A phenylalanine stands out from a helix at this site on the target, a DUF2249 domain-containing protein, with prolines, histidines and acidic residues nearby. The binder is an antibody Fv. Every structure and binding outcome here is a prediction from a modeled interface, not a measurement.

Target sequence: MSNEGKIVELDLRQMPPFERHDKIFEIWESLKPGEAIRIINDHNPKPLHYQFDVEQKGKYEWIDEQSGPKDWIAKIKRI

Starting design: VH: QVQLVQSGAEVKKPGASVKVSCKASGYTFTSYYMHWVRQAPGQGLEWMGYILPSTGLTKYNEKFKGKATMTSDTSASTAYMELSSLRSDDTAVYYCARFRKKGYGFDYWGQGTTVTVSS VL: DIVMTQSPSTLSASVGDRVTITCKASQSVDTYVAWYQQKPGKAPKLLISDASTLQSGVPSRFSGSGSGTEFTLTISSLQPDDFATYFCQQSYKTPLTFGQGTKLEIK

The predicted pose of the binder on its target:
Amino acid sequence: MSNEGKIVELDLRQMPPFERHDKIFEIWESLKPGEAIRIINDHNPKPLHYQFDVEQKGKYEWIDEQSGPKDWIAKIKRI
Amino acid sequence: QVQLVQSGAEVKKPGASVKVSCKASGYTFTSYYMHWVRQAPGQGLEWMGYILPSTGLTKYNEKFKGKATMTSDTSASTAYMELSSLRSDDTAVYYCARFRKKGYGFDYWGQGTTVTVSS
Amino acid sequence: DIVMTQSPSTLSASVGDRVTITCKASQSVDTYVAWYQQKPGKAPKLLISDASTLQSGVPSRFSGSGSGTEFTLTISSLQPDDFATYFCQQSYKTPLTFGQGTKLEIK
């Protein structure tokens, strides 16, 4: 049956910028295949997306759920 | 009138320890990350780490893990940084700096504490 | 670690000159860049946050621009009070890193 994993939602807008990257990867490293992190950000997460493309190639799926202009919501699923 | 006042200059021998204090006033101490930045003589600025006084959460630059220990005393609105096993290349000015709550960047800095390590 | 590379390392200019200092990040840091001024014996002073936001009390001759990997600090008409060392700094990810500094000397 569906084993679409849990989605951990993380609202980055309340965090100082330097904490956001660390927290995203802390959660990412704890995910099992099929699970995802959903981020809510006040900036376009383009630098993060690029980092996943370089460092996590073939291990993730990126779904833009909302693309600004005020809030960006992306779901990053672990493959 | 946000103010960060640091403890005075220290002269130490190699192998000693030093604890620098940073007393905050004019804002809610527990609500802001406090960072430590060093500047060796004639050099640029180097980030050492932070503490969040409300929780005691710390993050260290890997270069300073085992060298620096950051703590705070919320009742005294004071952050501390202890440097252990001092060497001559620990000679520097050490700053505390408050990170802005909205936006980013260090909006208030202590005056700096000169630590000199010599034989 | 994200490397912030400033250029030039030293700049000589005259009062009234337009001065530009460049900072390059080794990877995108979005707009998470601040600029500081430091005079000898003093703590750094925040000039610009969020790449382009002028801090309260900083003269309007200072401006910042950029996003991603390239950032500039501009002084539109250099004043005697402006000779100092300038640093860029990223706060996108730990460790937070500063550029190596640009020493601005008045000719």

Binder residues carry H: or L: for the heavy or light chain, target residues have no prefix, and numbering is sequential along each chain. At the start, that phenylalanine, Phe18, is surrounded by H:Tyr33, H:His35, H:Tyr50, H:Phe99 and L:Leu96, while CDR-L1 reaches His43 and Pro47. Each candidate is built from, and compared with, the best design so far, called the parent.

Q: For the candidate with H:Tyr33Trp and L:Lys93Gly, in which direction, if any, does predicted binding change?

A: Downward: predicted binding deteriorates. In CDR-H1, tryptophan still lies against Pro16 and Phe18 but lacks the tyrosine's hydrogen bond to Glu19, although H:Tyr50 now bonds to that glutamate. In CDR-L3, glycine gives up the lysine's packing against His21 and may loosen the loop. Either edit could be responsible, and neither is kept.

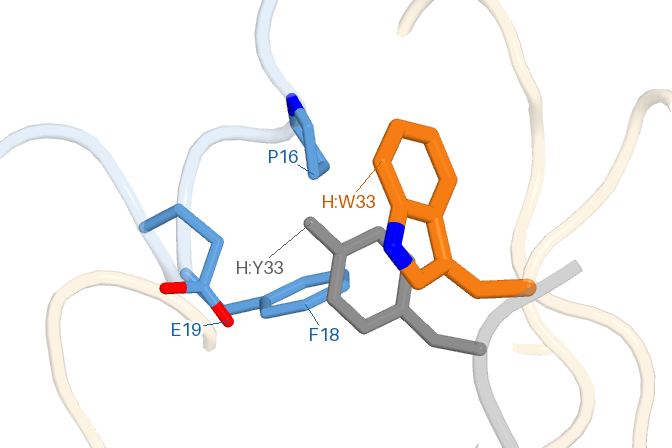
H:Tyr33Trp is shown with the old side chain gray, the new one orange, and target residues Pro16, Phe18 and Glu19 blue. The close-ups each come from a single predicted structure, whose polar contacts are dashed; some don't hold up in repeat predictions, and the text doesn't count them.

Q: Is modeled binding enhanced by H:Tyr33Ser with H:Phe99Tyr?

A: No, it is diminished, so the parent stays. Tyrosine at H:99 in CDR-H3 keeps the contacts with Pro16, Pro17 and Phe18. The short serine, however, loses the packing on Pro16 and Phe18 and the hydrogen bond to Glu19, and CDR-L3 loses its hold on His21. Removing the H:33 ring seems the likelier cause, though the edits are not separated.

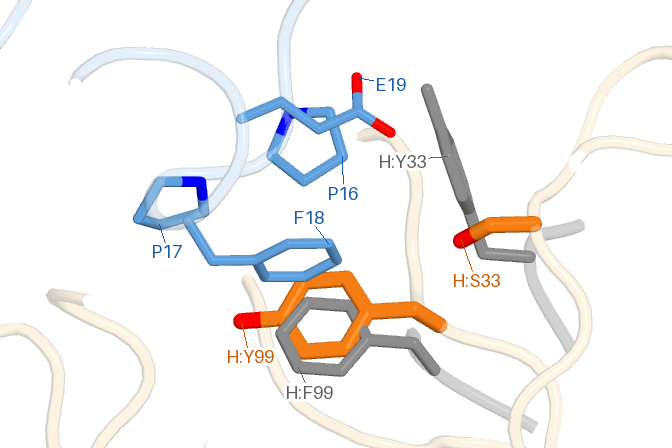
H:Phe99Tyr and H:Tyr33Ser appear with Pro16, Pro17, Phe18 and Glu19.

Q: Does H:Tyr50Phe leave the predicted affinity intact?

A: Yes, predicted affinity is intact. Either ring at this CDR-H2 position rests against Phe18, which suggests that the hydroxyl contributes little in this parent. With no clear gain, the tyrosine stays.

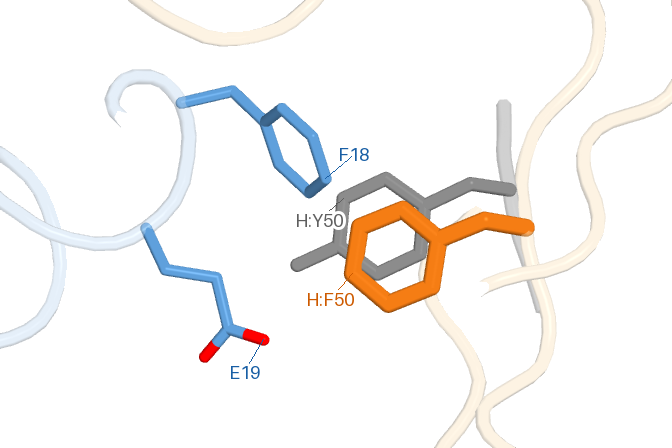
H:Tyr50Phe is drawn beside Phe18 and Glu19.

Q: Does L:Tyr32Ile with L:Leu96Arg raise, lower or preserve computed binding?

A: It lowers computed binding sharply, and the pair is dropped. In the parent, L:Tyr32 of CDR-L1 packs against Pro17 and His43 and hydrogen-bonds to Arg20 and His43, while L:Leu96 of CDR-L3 touches Phe18. The candidate cannot be placed reliably on the target, so its contacts are unknown. Isoleucine cannot make those hydrogen bonds, and arginine brings a charge to a nonpolar contact; either might be disruptive.

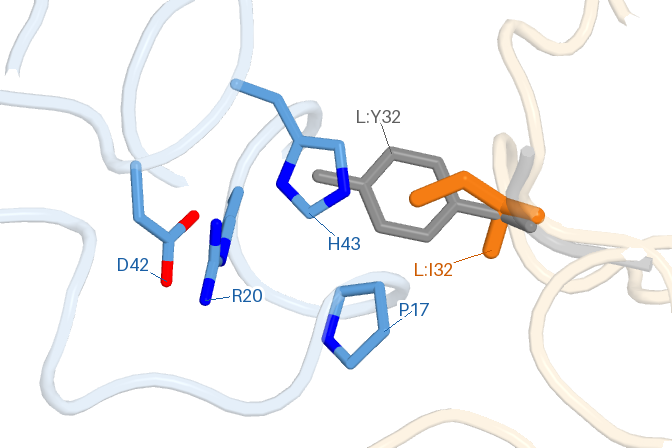
L:Tyr32Ile is overlaid on the parent's pose near Pro17, Arg20, Asp42 and His43.

Q: Is predicted binding lower or higher after L:Ser28Asp and L:Asp30Ser?

A: Higher, and this candidate becomes the parent. The edits move a negative charge along CDR-L1. L:28 stays against Pro47, while L:30 shifts from His43 to Pro47. Elsewhere, H:Tyr104 gains packing on His43, H:Tyr33 packs against Glu19 and H:Tyr50 hydrogen-bonds to it, while H:Phe99 leaves Pro16. The new aspartate forms no salt bridge, so the benefit may come from a resettling of the whole interface.

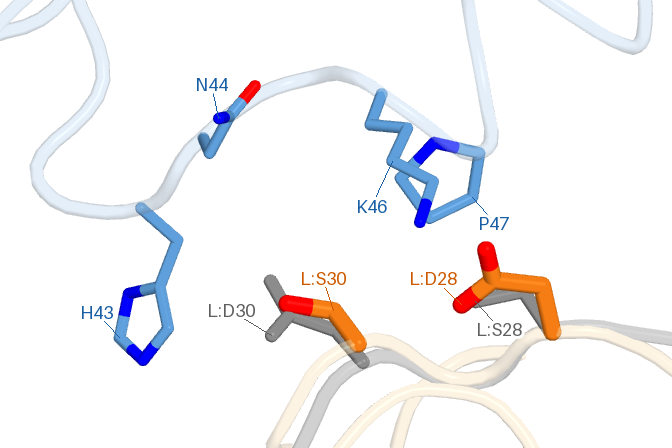
L:Asp30Ser and L:Ser28Asp appear with His43, Asn44, Lys46 and Pro47.

Q: For the L:Leu96Trp candidate, which way, if at all, does modeled binding move?

A: Downward: modeled binding deteriorates greatly. Leucine sits against Phe18 in the parent, whereas the tryptophan candidate has no dependable bound arrangement. The bulky indole plausibly crowds the space that Phe18 needs. Leucine is retained.

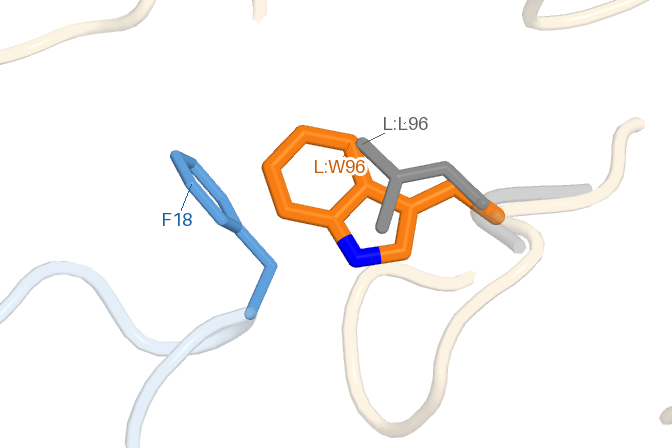
L:Leu96Trp is superimposed on the parent's pose beside Phe18.

Q: Are H:Phe99Ile and L:Asp28Ser together expected to enhance binding?

A: No, expected binding is diminished, and neither edit is kept. Isoleucine reaches Phe18 but loses Pro17, and the hydrogen bond from H:Tyr50 to Glu19 disappears. The restored serine at L:28 still touches Pro47. Aromatic faces pack well against proline, so the missing ring may matter, although losing the aspartate could contribute.

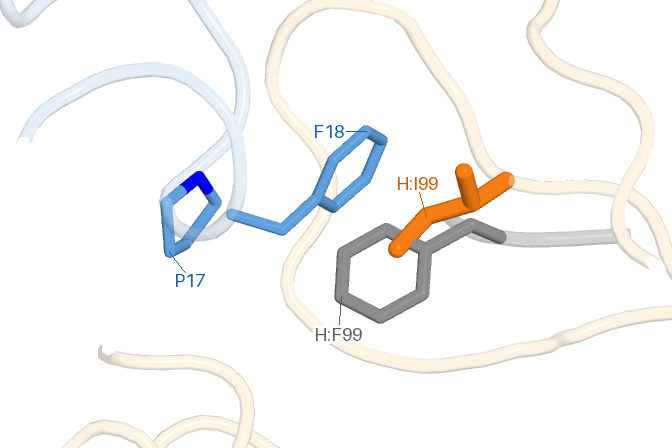
H:Phe99Ile is shown with Pro17 and Phe18.

Q: Does H:Phe99Met with L:Asp28Ala leave computed affinity intact?

A: No, computed affinity drops steeply, and the parent stands. Flexible methionine also holds Phe18 without Pro17, alanine keeps the Pro47 contact, and H:Tyr50 again loses its bond to Glu19. This fits a preference for a ring at H:99, but the contacts do not explain why the fall is larger than in the previous candidate.

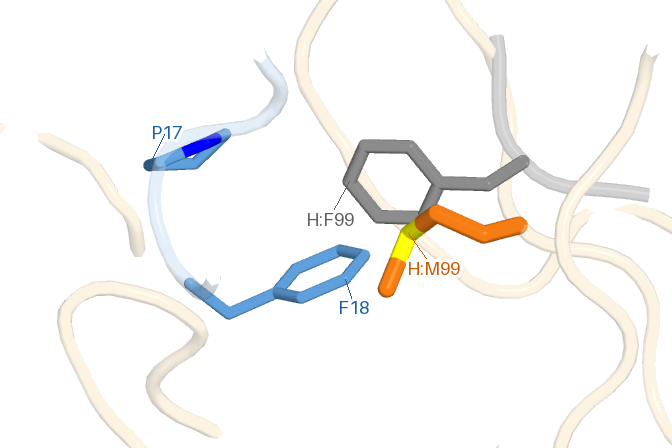
H:Phe99Met is drawn beside Pro17 and Phe18.

Q: Does H:Tyr50Asn with H:Tyr104Thr raise, lower or preserve predicted binding?

A: It roughly preserves it. Asparagine only grazes Phe18 and makes no bond to Glu19. In CDR-H3, threonine scarcely reaches Pro17 and gives up the tyrosine's packing and hydrogen bond with His43. L:Tyr32 gains packing on Arg20, while L:Thr94 loses its bond to Asp22. The contacts leave it unclear why so much loss is tolerated. Both tyrosines remain in the parent.

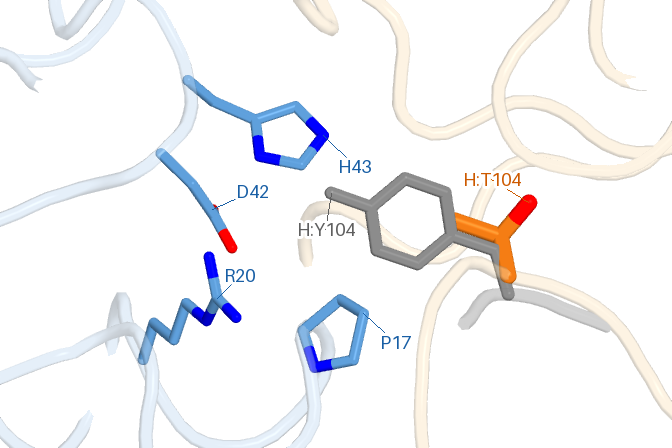
H:Tyr104Thr appears with Pro17, Arg20, Asp42 and His43.

Q: After H:Tyr50Val and L:Tyr92His, is modeled binding lower or higher?

A: Lower, so both are discarded. Valine keeps Phe18 but cannot hydrogen-bond to Glu19. Histidine in CDR-L3 loses the tyrosine's packing against His21 and merely brushes Pro17, Phe18 and Pro47; the L:Thr94 bond to Asp22 also goes. Since H:50 tolerates other replacements, suspicion falls on L:92, though valine is not tested alone.

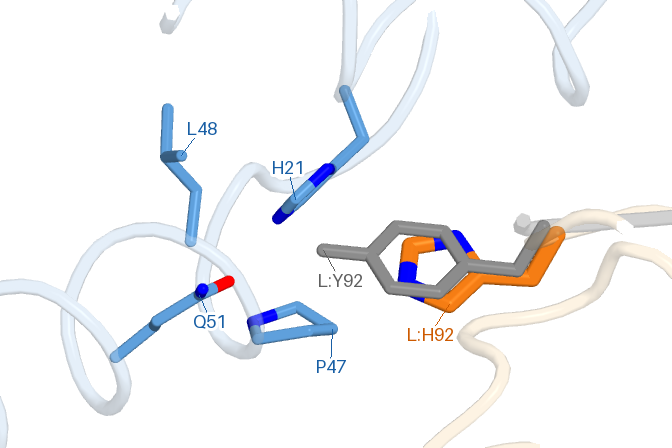
L:Tyr92His is shown with His21, Pro47, Leu48 and Gln51.

Q: For the L:Tyr32His candidate, what is the direction of any change in computed binding?

A: Downward: computed binding deteriorates severely, and tyrosine stays. Histidine hardly meets Pro17 and loses both the His43 packing and the Arg20 hydrogen bond. L:Asp50 in CDR-L2 also loses its bond to His43. A smaller aromatic ring apparently cannot span this part of the site.

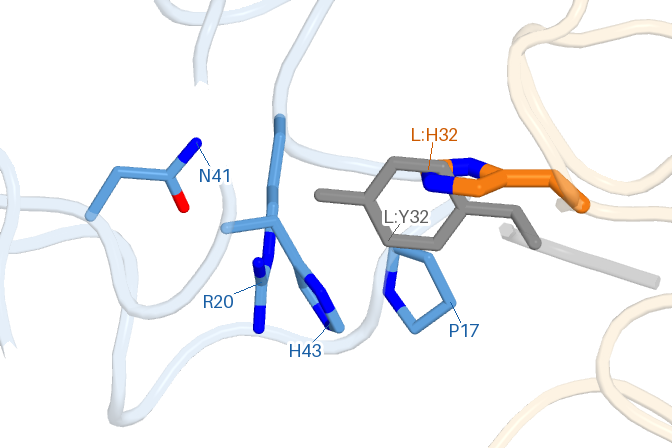
L:Tyr32His is drawn among Pro17, Arg20, Asn41 and His43.

Q: Is predicted binding enhanced by H:Gly103Val with L:Leu96Ala?

A: No, it is diminished, and the parent is unchanged. Alanine falls short of Phe18, and H:Tyr50 loses its bond to Glu19. Neither glycine nor valine at H:103 makes lasting contact with the target, although valine could restrict the CDR-H3 backbone. Alongside the arginine and tryptophan candidates, this suggests that L:96 suits a medium-sized nonpolar side chain.

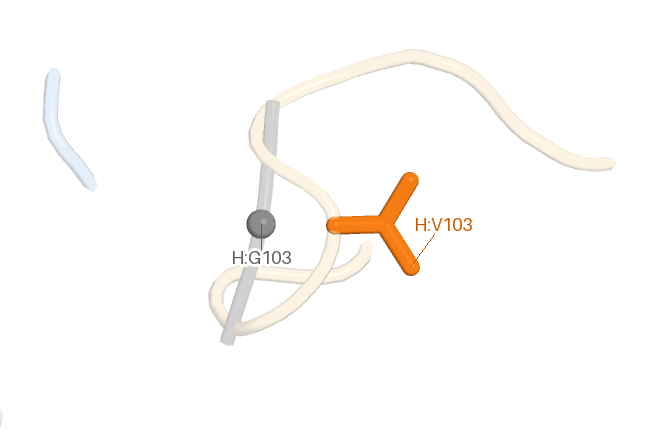
H:Gly103Val is shown with no target residue close enough to draw.

Q: Does L:Tyr32Gln leave modeled affinity intact?

A: No, modeled affinity drops, and the edit is set aside. Although glutamine can form hydrogen bonds, it misses Arg20 and His43 and only skims Pro17. H:Tyr33 also lets go of Glu19, and H:Tyr104 stops packing against His43. Polarity alone seems a poor substitute for tyrosine's broad ring and far-reaching hydroxyl.

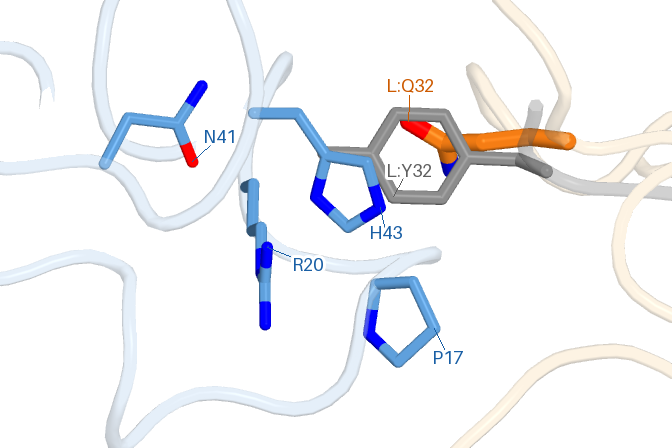
L:Tyr32Gln appears with Pro17, Arg20, Asn41 and His43.

Q: Does H:Leu57Lys with L:Thr94Gln raise, lower or preserve expected binding?

A: It raises expected binding, and both edits pass into the new parent. Leucine in CDR-H2 hardly reaches Glu19, whereas lysine forms a salt bridge with it. In CDR-L3, threonine's packing on Phe18 and bond to Asp22 give way to a hydrogen bond from glutamine to the Phe18 backbone. H:Lys59 loses its salt bridge with Asp22. The new polar contacts appear to outweigh these losses, though neither edit can take sole credit.

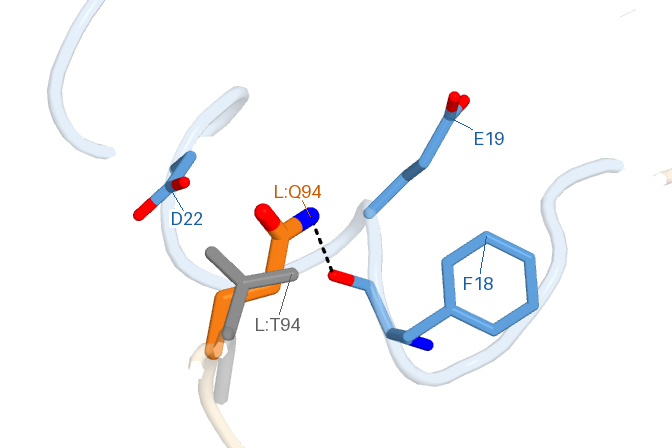
L:Thr94Gln is drawn beside Phe18, Glu19 and Asp22.

Q: Is computed binding lower or higher after H:Phe99Trp?

A: Higher, and the edit is kept. Like phenylalanine, tryptophan lies against Pro17 and Phe18, and H:Tyr104 now packs against Arg20. The broader aromatic face probably covers the proline and phenylalanine more fully, consistent with the loss of Pro17 when isoleucine or methionine occupies this position.

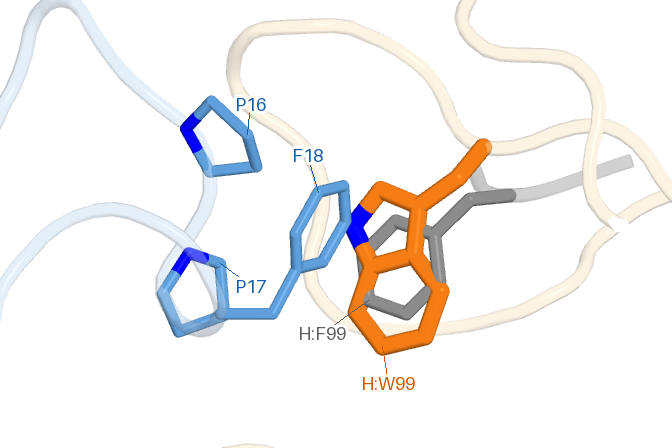
H:Phe99Trp is shown with Pro16, Pro17 and Phe18.

The best design overall carries L:Ser28Asp, L:Asp30Ser, H:Leu57Lys, L:Thr94Gln and H:Phe99Trp, and its predicted binding is far better than that of the starting design.

Final design: VH: QVQLVQSGAEVKKPGASVKVSCKASGYTFTSYYMHWVRQAPGQGLEWMGYILPSTGKTKYNEKFKGKATMTSDTSASTAYMELSSLRSDDTAVYYCARWRKKGYGFDYWGQGTTVTVSS VL: DIVMTQSPSTLSASVGDRVTITCKASQDVSTYVAWYQQKPGKAPKLLISDASTLQSGVPSRFSGSGSGTEFTLTISSLQPDDFATYFCQQSYKQPLTFGQGTKLEIK

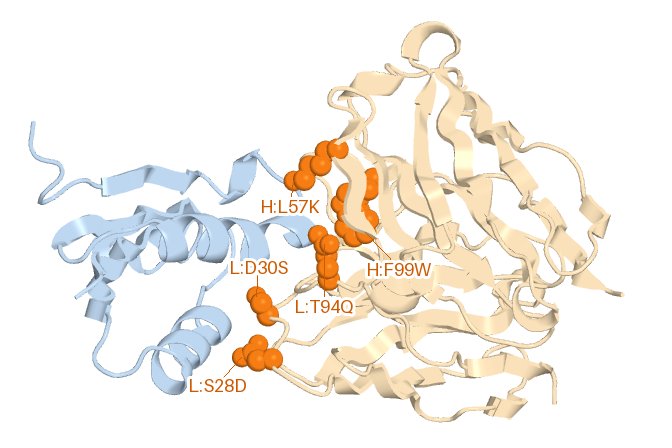
The whole final complex is shown with the target pale blue, the binder pale orange, and side chains that differ from the start as orange spheres.

For this target, the predictions favor a close-fitting, largely aromatic pocket around Pro17 and Phe18: a broad ring at H:99, ideally tryptophan, leucine at L:96, and tyrosine at L:32 to link Pro17, Arg20 and His43. Paired edits give more tentative support to tyrosine at H:33, facing Pro16, Phe18 and Glu19, and at L:92, facing His21. Around the pocket, the predictions favor lysine at H:57 for Glu19 together with glutamine at L:94 for the Phe18 backbone, and aspartate at L:28 together with serine at L:30 near Pro47. H:50 and H:104 appear more forgiving. The changes to avoid are smaller side chains at L:32, extra bulk at L:96 and, less certainly, charge or truncation at L:96 and loss of the ring at H:33 or H:99.